Client: The target is a putative pre-16S rRNA nuclease from an Ignavibacteria bacterium.

Target sequence: MGRILGIDFGVKRIGLSLSDPTKTLASPLPTIQNDHKTIEKIINIINQNEVEKIVIGYPVNMNGSKSEICKFVDEFISDLTKKIDIEIIKRDERLTSYIAEQQILESVKSKKKRQDKSLIDQFSARIILQEYLDEIKSNKS

Starting minibinder: PEFDTPKEMMDYAMMVYLQSDFSDEATQIFQEFQESHQAAVDKGDKEAQQEAFRTYLEEMEAQ

Backbone model:
């Protein structure tokens, strides 16, 4: 019944993705600005799409310590859970496929004219969610 | 290329876009694909999934 929302948290922008109801395909969603309205926008997305679970990237440093972004992600999760009762999974992004794909996306971003990076941000959020969907499907086979 | 699953279609569509010139036209073509393909997947409409994918590839090749 419900869908899974993928989040790639950034200080300036929030990358978003959404699963289909069968939890097989992650599709990118429009990126939103990270500002004082972020929590409200996420809650609206949750309600409009019947989201039952959130998967959010958790970019720990390679030694396992929290990066600066992880601290912001923890704050975001804390603020969000005050208003919703949805399972939130922090996905450790040291997985090799995610790192390699992020390096490719960063290379593309450096070549782009900087006028519209929102689609690339959406791709990052899709990668996070699709890897999660593939993992849970593989574990149940 | 032909694919049976919407995941394969989306994976390939993203790769095609990442190899494009990143023009406003290419970006709009991808966004139109994403919207129509997602709607088709949500409905379980496999023919519409294929049509969205075929249209995307044709439009990207034409520019």
């Amino acid at each position: 019944m419900g869908r899974i929302l993928g989040i790639d948290f950034g200080v300036k922008r929030i990358g978003l993705s959404l699963s289909d109801p069968t939890k097989t395909l992650a599709s990118p969603l429009p990126t939103i600005q990270n500002d004082h309205k972020t929590i409200e926008k996420i809650i609206n997305i949750i309600n409009q799409n019947e989201v039952e679970k959130i998967v959010i990237g958790y970019p720990v440093n390679m030694n396992g310590s929290k990066s600066e972004i992880c601290k912001f992600v923890d704050e975001f999760i804390s603020d969000l859970t005050k208003k919703i009762d949805i399972e939130i999974i922090k996905r450790d992004e040291r997985l090799t496929s995610y790192i390699a794909e992020q390096q490719i996306l960063e290379s593309v971003k450096s070549k782009k004219k900087r006028q519209d990076k929102s689609l690339i941000d959406q791709f990052s959020a899709r990668i996070i969610l699709q890897e999660y969907l593939d993992e849970i499907k593989s574990n149940k086979s | 290329p032909e694919f049976d699953t919407p995941k394969e279609m989306m994976d390939y569509a993203m790769m095609v876009y990442l190899q494009s010139d990143f023009s406003d036209e290419a970006t709009q073509i991808f966004q139109e694909f994403q919207e129509s393909h997602q709607a088709a997947v949500d409905k379980g409409d496999k023919e519409a999934q294929q049509e969205a994918f075929r249209t995307y590839l044709e439009e990207m090749e034409a520019q």

Consultant: Every structure and binding effect discussed here is computed rather than measured.

Client: Is the binder edit Gln34Glu predicted to weaken binding?

Consultant: No, binding looks unaffected, so the start remains the running best. Glu34 still touches target Pro28 but loses the hydrogen bond to its backbone. A new backbone bond from binder Phe22 to target Lys112 may compensate.

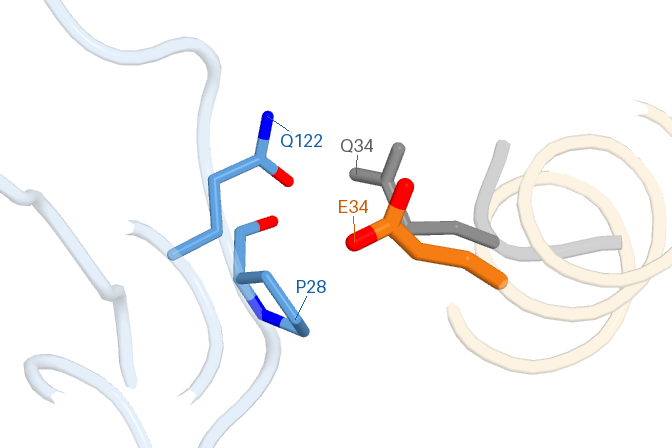
Gln34Glu near target Pro28 and Gln122, with the old side chain gray, the new one orange and target residues blue. Each close-up shows one of several predicted models, with close polar atoms joined by dashes; a bond that most other predictions lack is treated as absent in the text.

Client: Does Thr27Asn raise, lower or preserve predicted binding?

Consultant: It raises it, giving a new running best. On the binder's second helix, Thr27 rests against target Leu119, whereas Asn27 hydrogen-bonds to target Asp116. The longer amide probably reaches that carboxylate more easily.

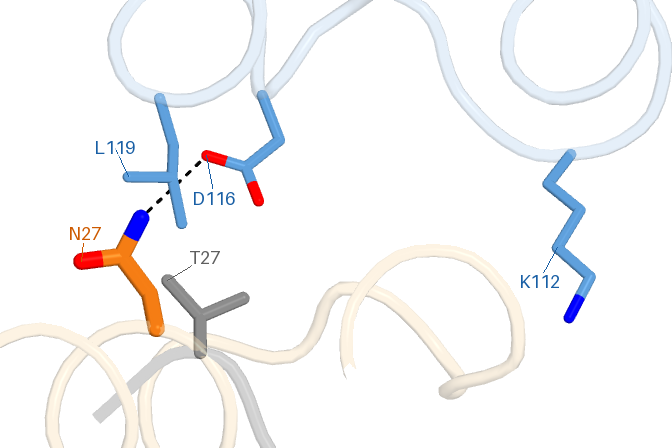
Thr27Asn with target Lys112, Asp116 and Leu119.

Client: How does predicted affinity change with Phe22Asp?

Consultant: It falls, and the edit is dropped. In the binder's loop, Phe22 lies against target Val108 and Lys112; Asp22 touches target Lys112 and Lys113 without a salt bridge. New backbone bonds to Lys113 apparently cannot offset the packing lost here and along the binder's first helix.

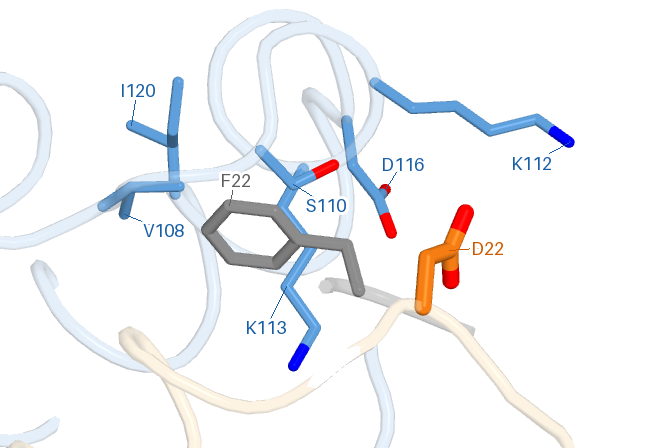
Phe22Asp with target Val108, Lys112 and Lys113.

Client: Would you expect Lys7Val to improve, impair or maintain binding?

Consultant: It likely improves it, and the edit is kept. This first-helix position gives up a salt bridge to target Asp134, retains target Gln130 and gains target Thr24 and Leu25. Compact nonpolar packing seems worth more here than a flexible lysine's charge pair.

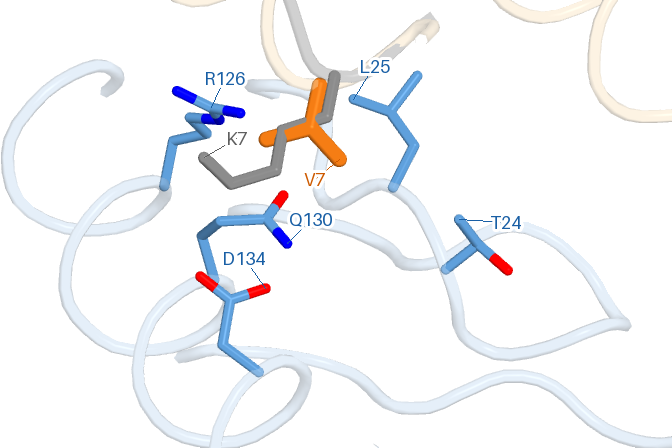
Lys7Val with target Thr24, Leu25, Gln130 and Asp134.

Client: Is the Asp11Gln mutant predicted to bind more strongly?

Consultant: No, it appears to bind far more weakly and is rejected. Binder Asp11 forms a salt bridge with target Arg126, which neutral glutamine cannot do. The mutant has no reliable docked structure to inspect, but the charge pair is plausibly an anchor.

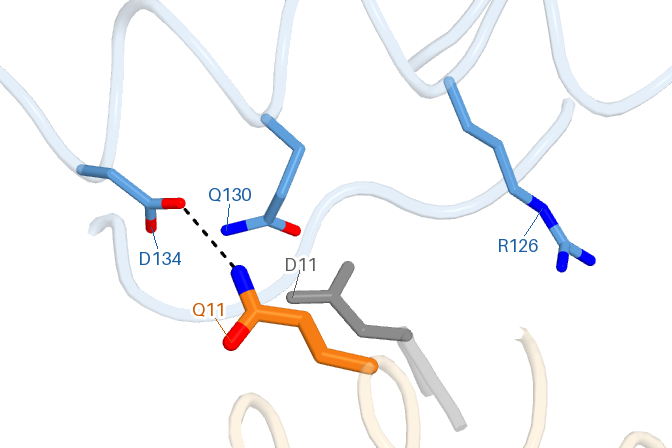
Asp11Gln with target Arg126, Gln130 and Asp134.

Client: Does Gln38Tyr weaken predicted binding?

Consultant: Yes, so the running best stands. From the second helix, Gln38 only grazes the target's strands. Tyr38 hydrogen-bonds to target Arg3 and the Ser19 backbone, and presses against target Asp20 and Ser27. These added contacts don't explain the decline, though the rigid ring may fit awkwardly.

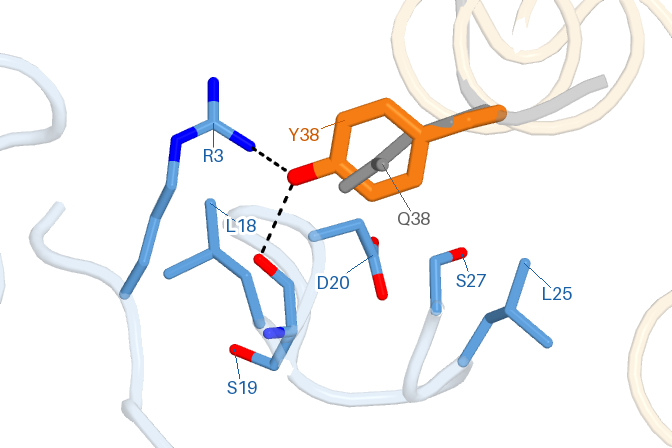
Gln38Tyr with target Arg3, Ser19, Asp20 and Ser27.

Client: Does Gln38Met raise, lower or preserve it?

Consultant: It raises predicted binding and is carried forward. Met38 settles against target Leu18, Ser19, Asp20 and Ser27, which glutamine only brushes. In this design, a flexible nonpolar chain may follow the surface better than a ring.

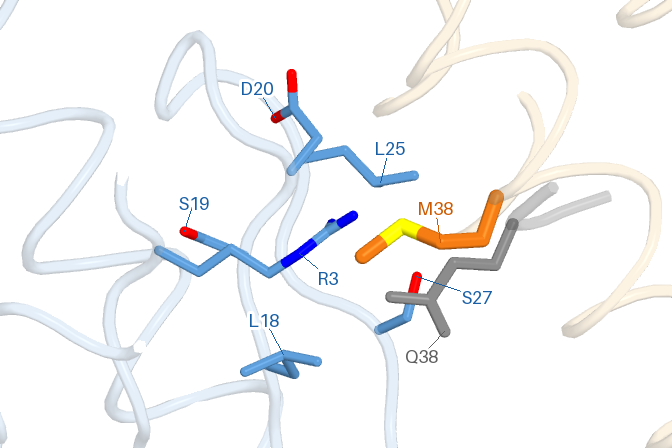
Gln38Met with target Leu18, Ser19, Asp20 and Ser27.

Client: What happens to predicted affinity with Phe22Asp/Gln50Lys?

Consultant: It rises, and both edits join the running best. Asp22 leaves target Val108 for Lys112 and Lys113, this time forming a salt bridge with Lys112, while binder Tyr17 gains a backbone bond to Lys113. Position 50, on the third helix, has no lasting target contact before or after. An acid suits those lysines, but Phe22Asp alone fared worse in an earlier design, so neither edit can take the credit.

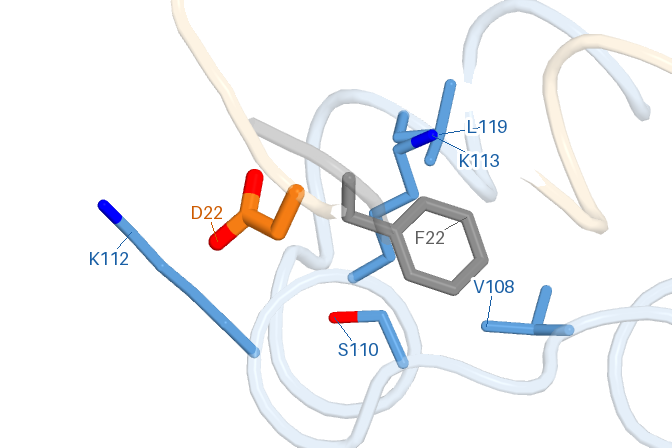
Phe22Asp with target Val108, Lys112 and Lys113.

Client: Should Val41Ala improve, impair or maintain binding?

Consultant: It likely impairs it severely, so valine stays. Binder Val41 sits against target Asp20 and Leu25, which alanine hardly reaches. Binder Pro6 and His37 pick up contact with Leu25, but apparently cannot replace valine's branched bulk.

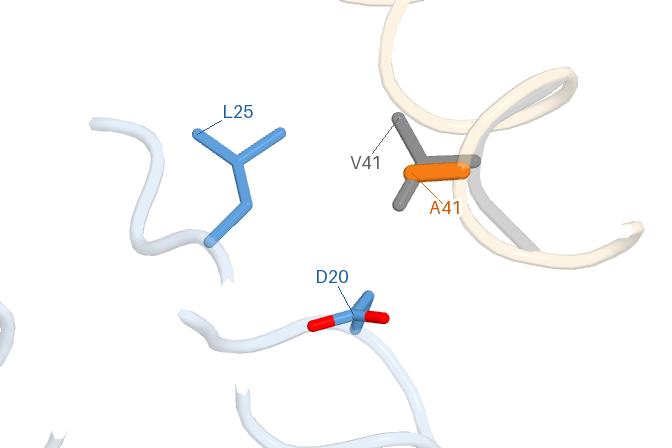
Val41Ala with target Asp20 and Leu25.

Client: Is Ser20Thr/Phe30Met predicted to bind more strongly?

Consultant: No, it appears much weaker, and neither edit is kept. In the loop, Thr20 retains the backbone bond to target Lys113 but loses serine's additional hydrogen bond. Met30 lacks the ring's contact with target Phe123. Binder Tyr17 also leaves Phe123, and binder Asp42 loses its salt bridge to target Arg3. This mutant alone cannot apportion the blame.

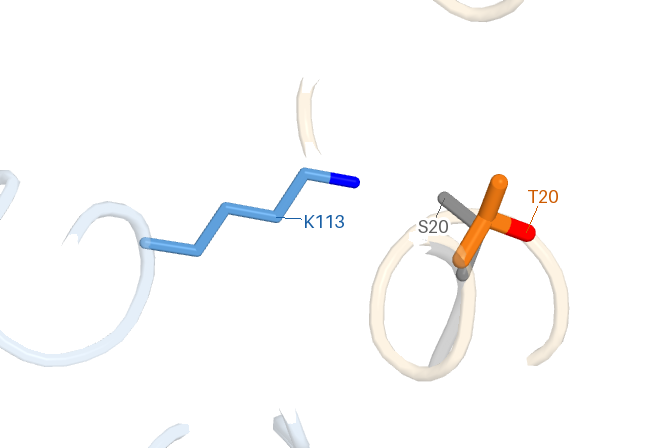
Ser20Thr with target Lys113.

Client: Does Ser20Thr/Glu59Lys weaken predicted binding?

Consultant: No, it looks unaffected, and the running best is unchanged. Thr20 again keeps only the backbone bond to target Lys113, while third-helix position 59 makes no stable target contact with either charge. Serine's extra bond therefore seems dispensable.

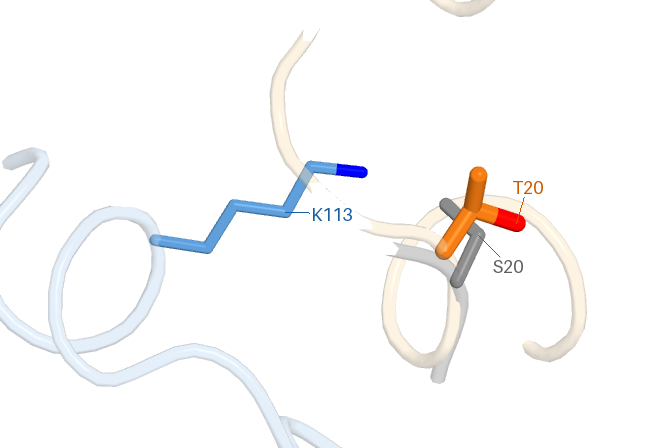
Ser20Thr, from the mutant with Glu59Lys, beside target Lys113.

Client: Does Asp21Phe raise, lower or preserve predicted binding?

Consultant: It lowers it and is discarded. Both side chains merely skim target Lys113. Binder Leu18 loses target Ser107 while binder Phe30 gains target Pro28, so contacts say little. An exposed ring may suit this loop less well than an acid.

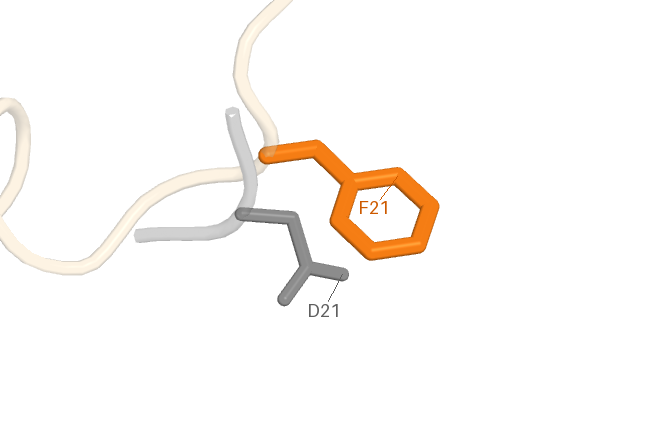
Asp21Phe, with no target residue near enough to draw.

Client: How does predicted affinity respond to Phe30Met alone?

Consultant: It falls, so the edit is set aside. Met30 again fails to hold target Phe123. Binder Leu18 also loses target Leu119, and binder Gln34 its hydrogen bond to target Ser27. With these neighbors, the ring seems to steady the surrounding interface.

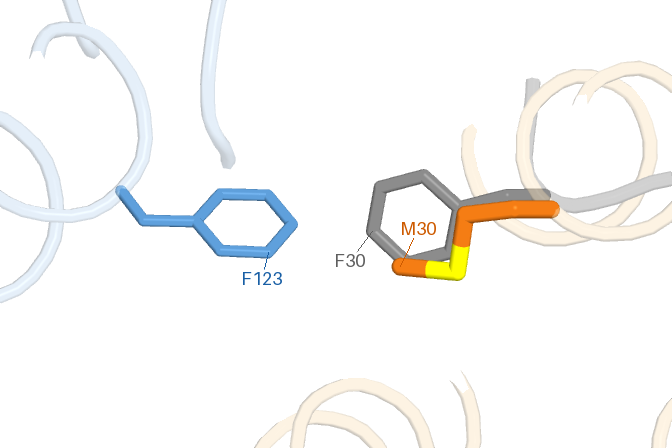
Phe30Met with target Phe123.

Client: Would Thr5Asp improve, impair or maintain binding?

Consultant: It likely maintains it and is not adopted. Neither residue, just ahead of the binder's first helix, engages the target consistently, which fits the neutral prediction.

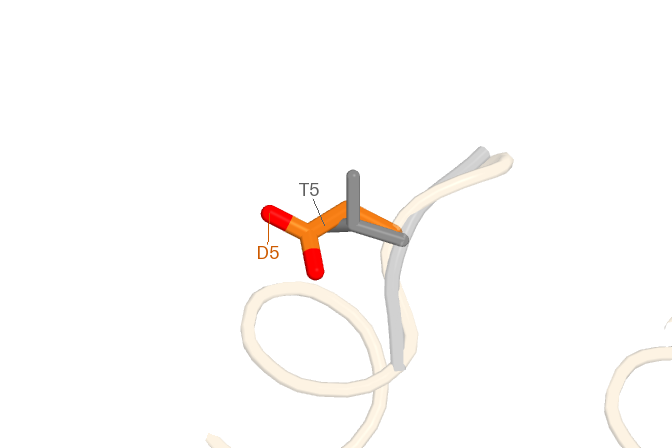
Thr5Asp, with no target residue close enough to show.

Client: Is the Leu18Phe mutant predicted to bind more strongly?

Consultant: No, it appears far weaker, so leucine stays. Both first-helix residues contact target Ile104, Ser107, Val108, Leu119 and Phe123, but binder Phe30 now loses Phe123. The larger ring may crowd a hydrophobic pocket that leucine already fills.

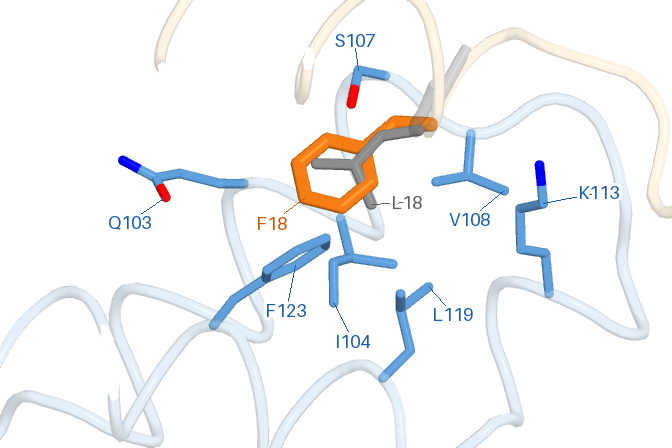
Leu18Phe with target Ile104, Ser107, Val108, Leu119 and Phe123.

Client: Does Gln19Glu/Phe30Met/Gln34Phe weaken predicted binding?

Consultant: No, it strengthens it, and all three edits are kept. Phe34 trades hydrogen bonds to target Ser27 and the Pro28 backbone for packing on Pro28, which binder Met10 also regains. Met30 now holds target Phe123, as Phe30 does, while Glu19, like Gln19, only skirts target Ser107. Rings pack well on proline, and the two second-helix edits may complement each other, but no single edit's share is established.

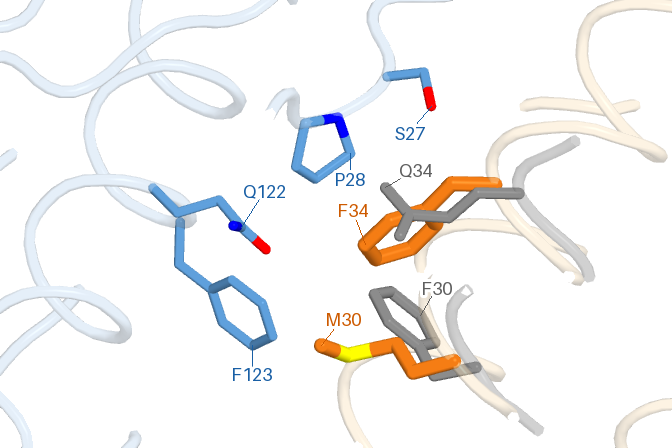
Gln34Phe and Phe30Met with target Ser27, Pro28, Gln122 and Phe123.

Client: Does Met38Gln raise, lower or preserve predicted binding?

Consultant: It preserves it, and the running best stands. Gln38 keeps target Ser27 but lets go of target Ser19, Asp20 and Leu25. The binder shifts, losing Tyr17's hold on target Lys113 while its Asp22, Asn27 and Gln31 gain hydrogen bonds to the target's Gln115 backbone, Asp116 and Gln122, respectively. These may compensate, so methionine's advantage seems to depend on context.

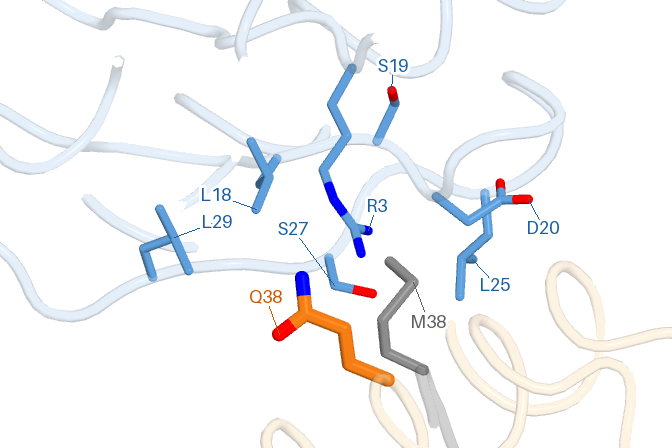
Met38Gln with target Ser19, Asp20, Leu25 and Ser27.

Client: Which design is best overall?

Consultant: The one carrying Lys7Val/Gln19Glu/Phe22Asp/Thr27Asn/Phe30Met/Gln34Phe/Gln38Met/Gln50Lys. It is predicted to bind far better than the start, with a confidently modelled interface.

Final sequence: PEFDTPVEMMDYAMMVYLESDDSDEANQIMQEFFESHMAAVDKGDKEAQKEAFRTYLEEMEAQ

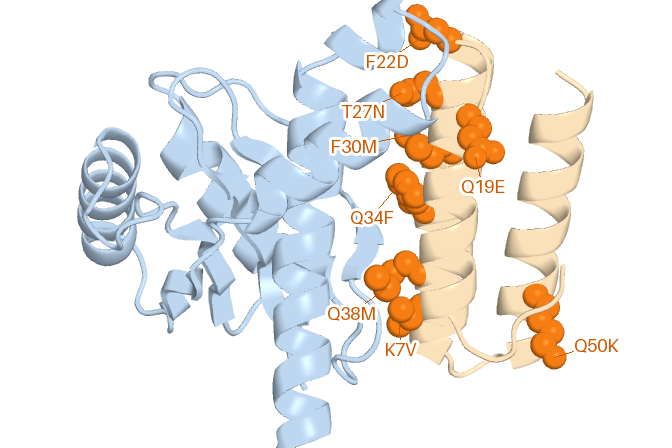
The final complex, with the target pale blue, the binder pale orange and side chains that differ from the start as orange spheres.

Client: What does this target want from a binder?

Consultant: The predictions favor well-fitted nonpolar packing, supported by acids facing the target's basic residues. Binder Met14, Leu18 and Met30 cover target Phe123, with Leu18 also reaching target Ile104 and Val108. Binder Val7, Met10, Met38 and Val41 surround target Leu25, and binder Phe34 rests on target Pro28.

Binder Asp11 pairs with target Arg126, and binder Asp42 with target Arg3. Binder Tyr17, Ser20 and Asp22 hold the target's Lys112 and Lys113. Binder Asn27 helps when introduced, although its bond to target Asp116 is not a steady feature of the final model.

The predictions argue most strongly against removing the charge at binder position 11, enlarging Leu18 to a ring or shrinking Val41. They also disfavor phenylalanine at 21 and tyrosine at 38. Aspartate at 22 and methionine at 30 are favored only alongside other edits, so each is best judged together with the rest of the design.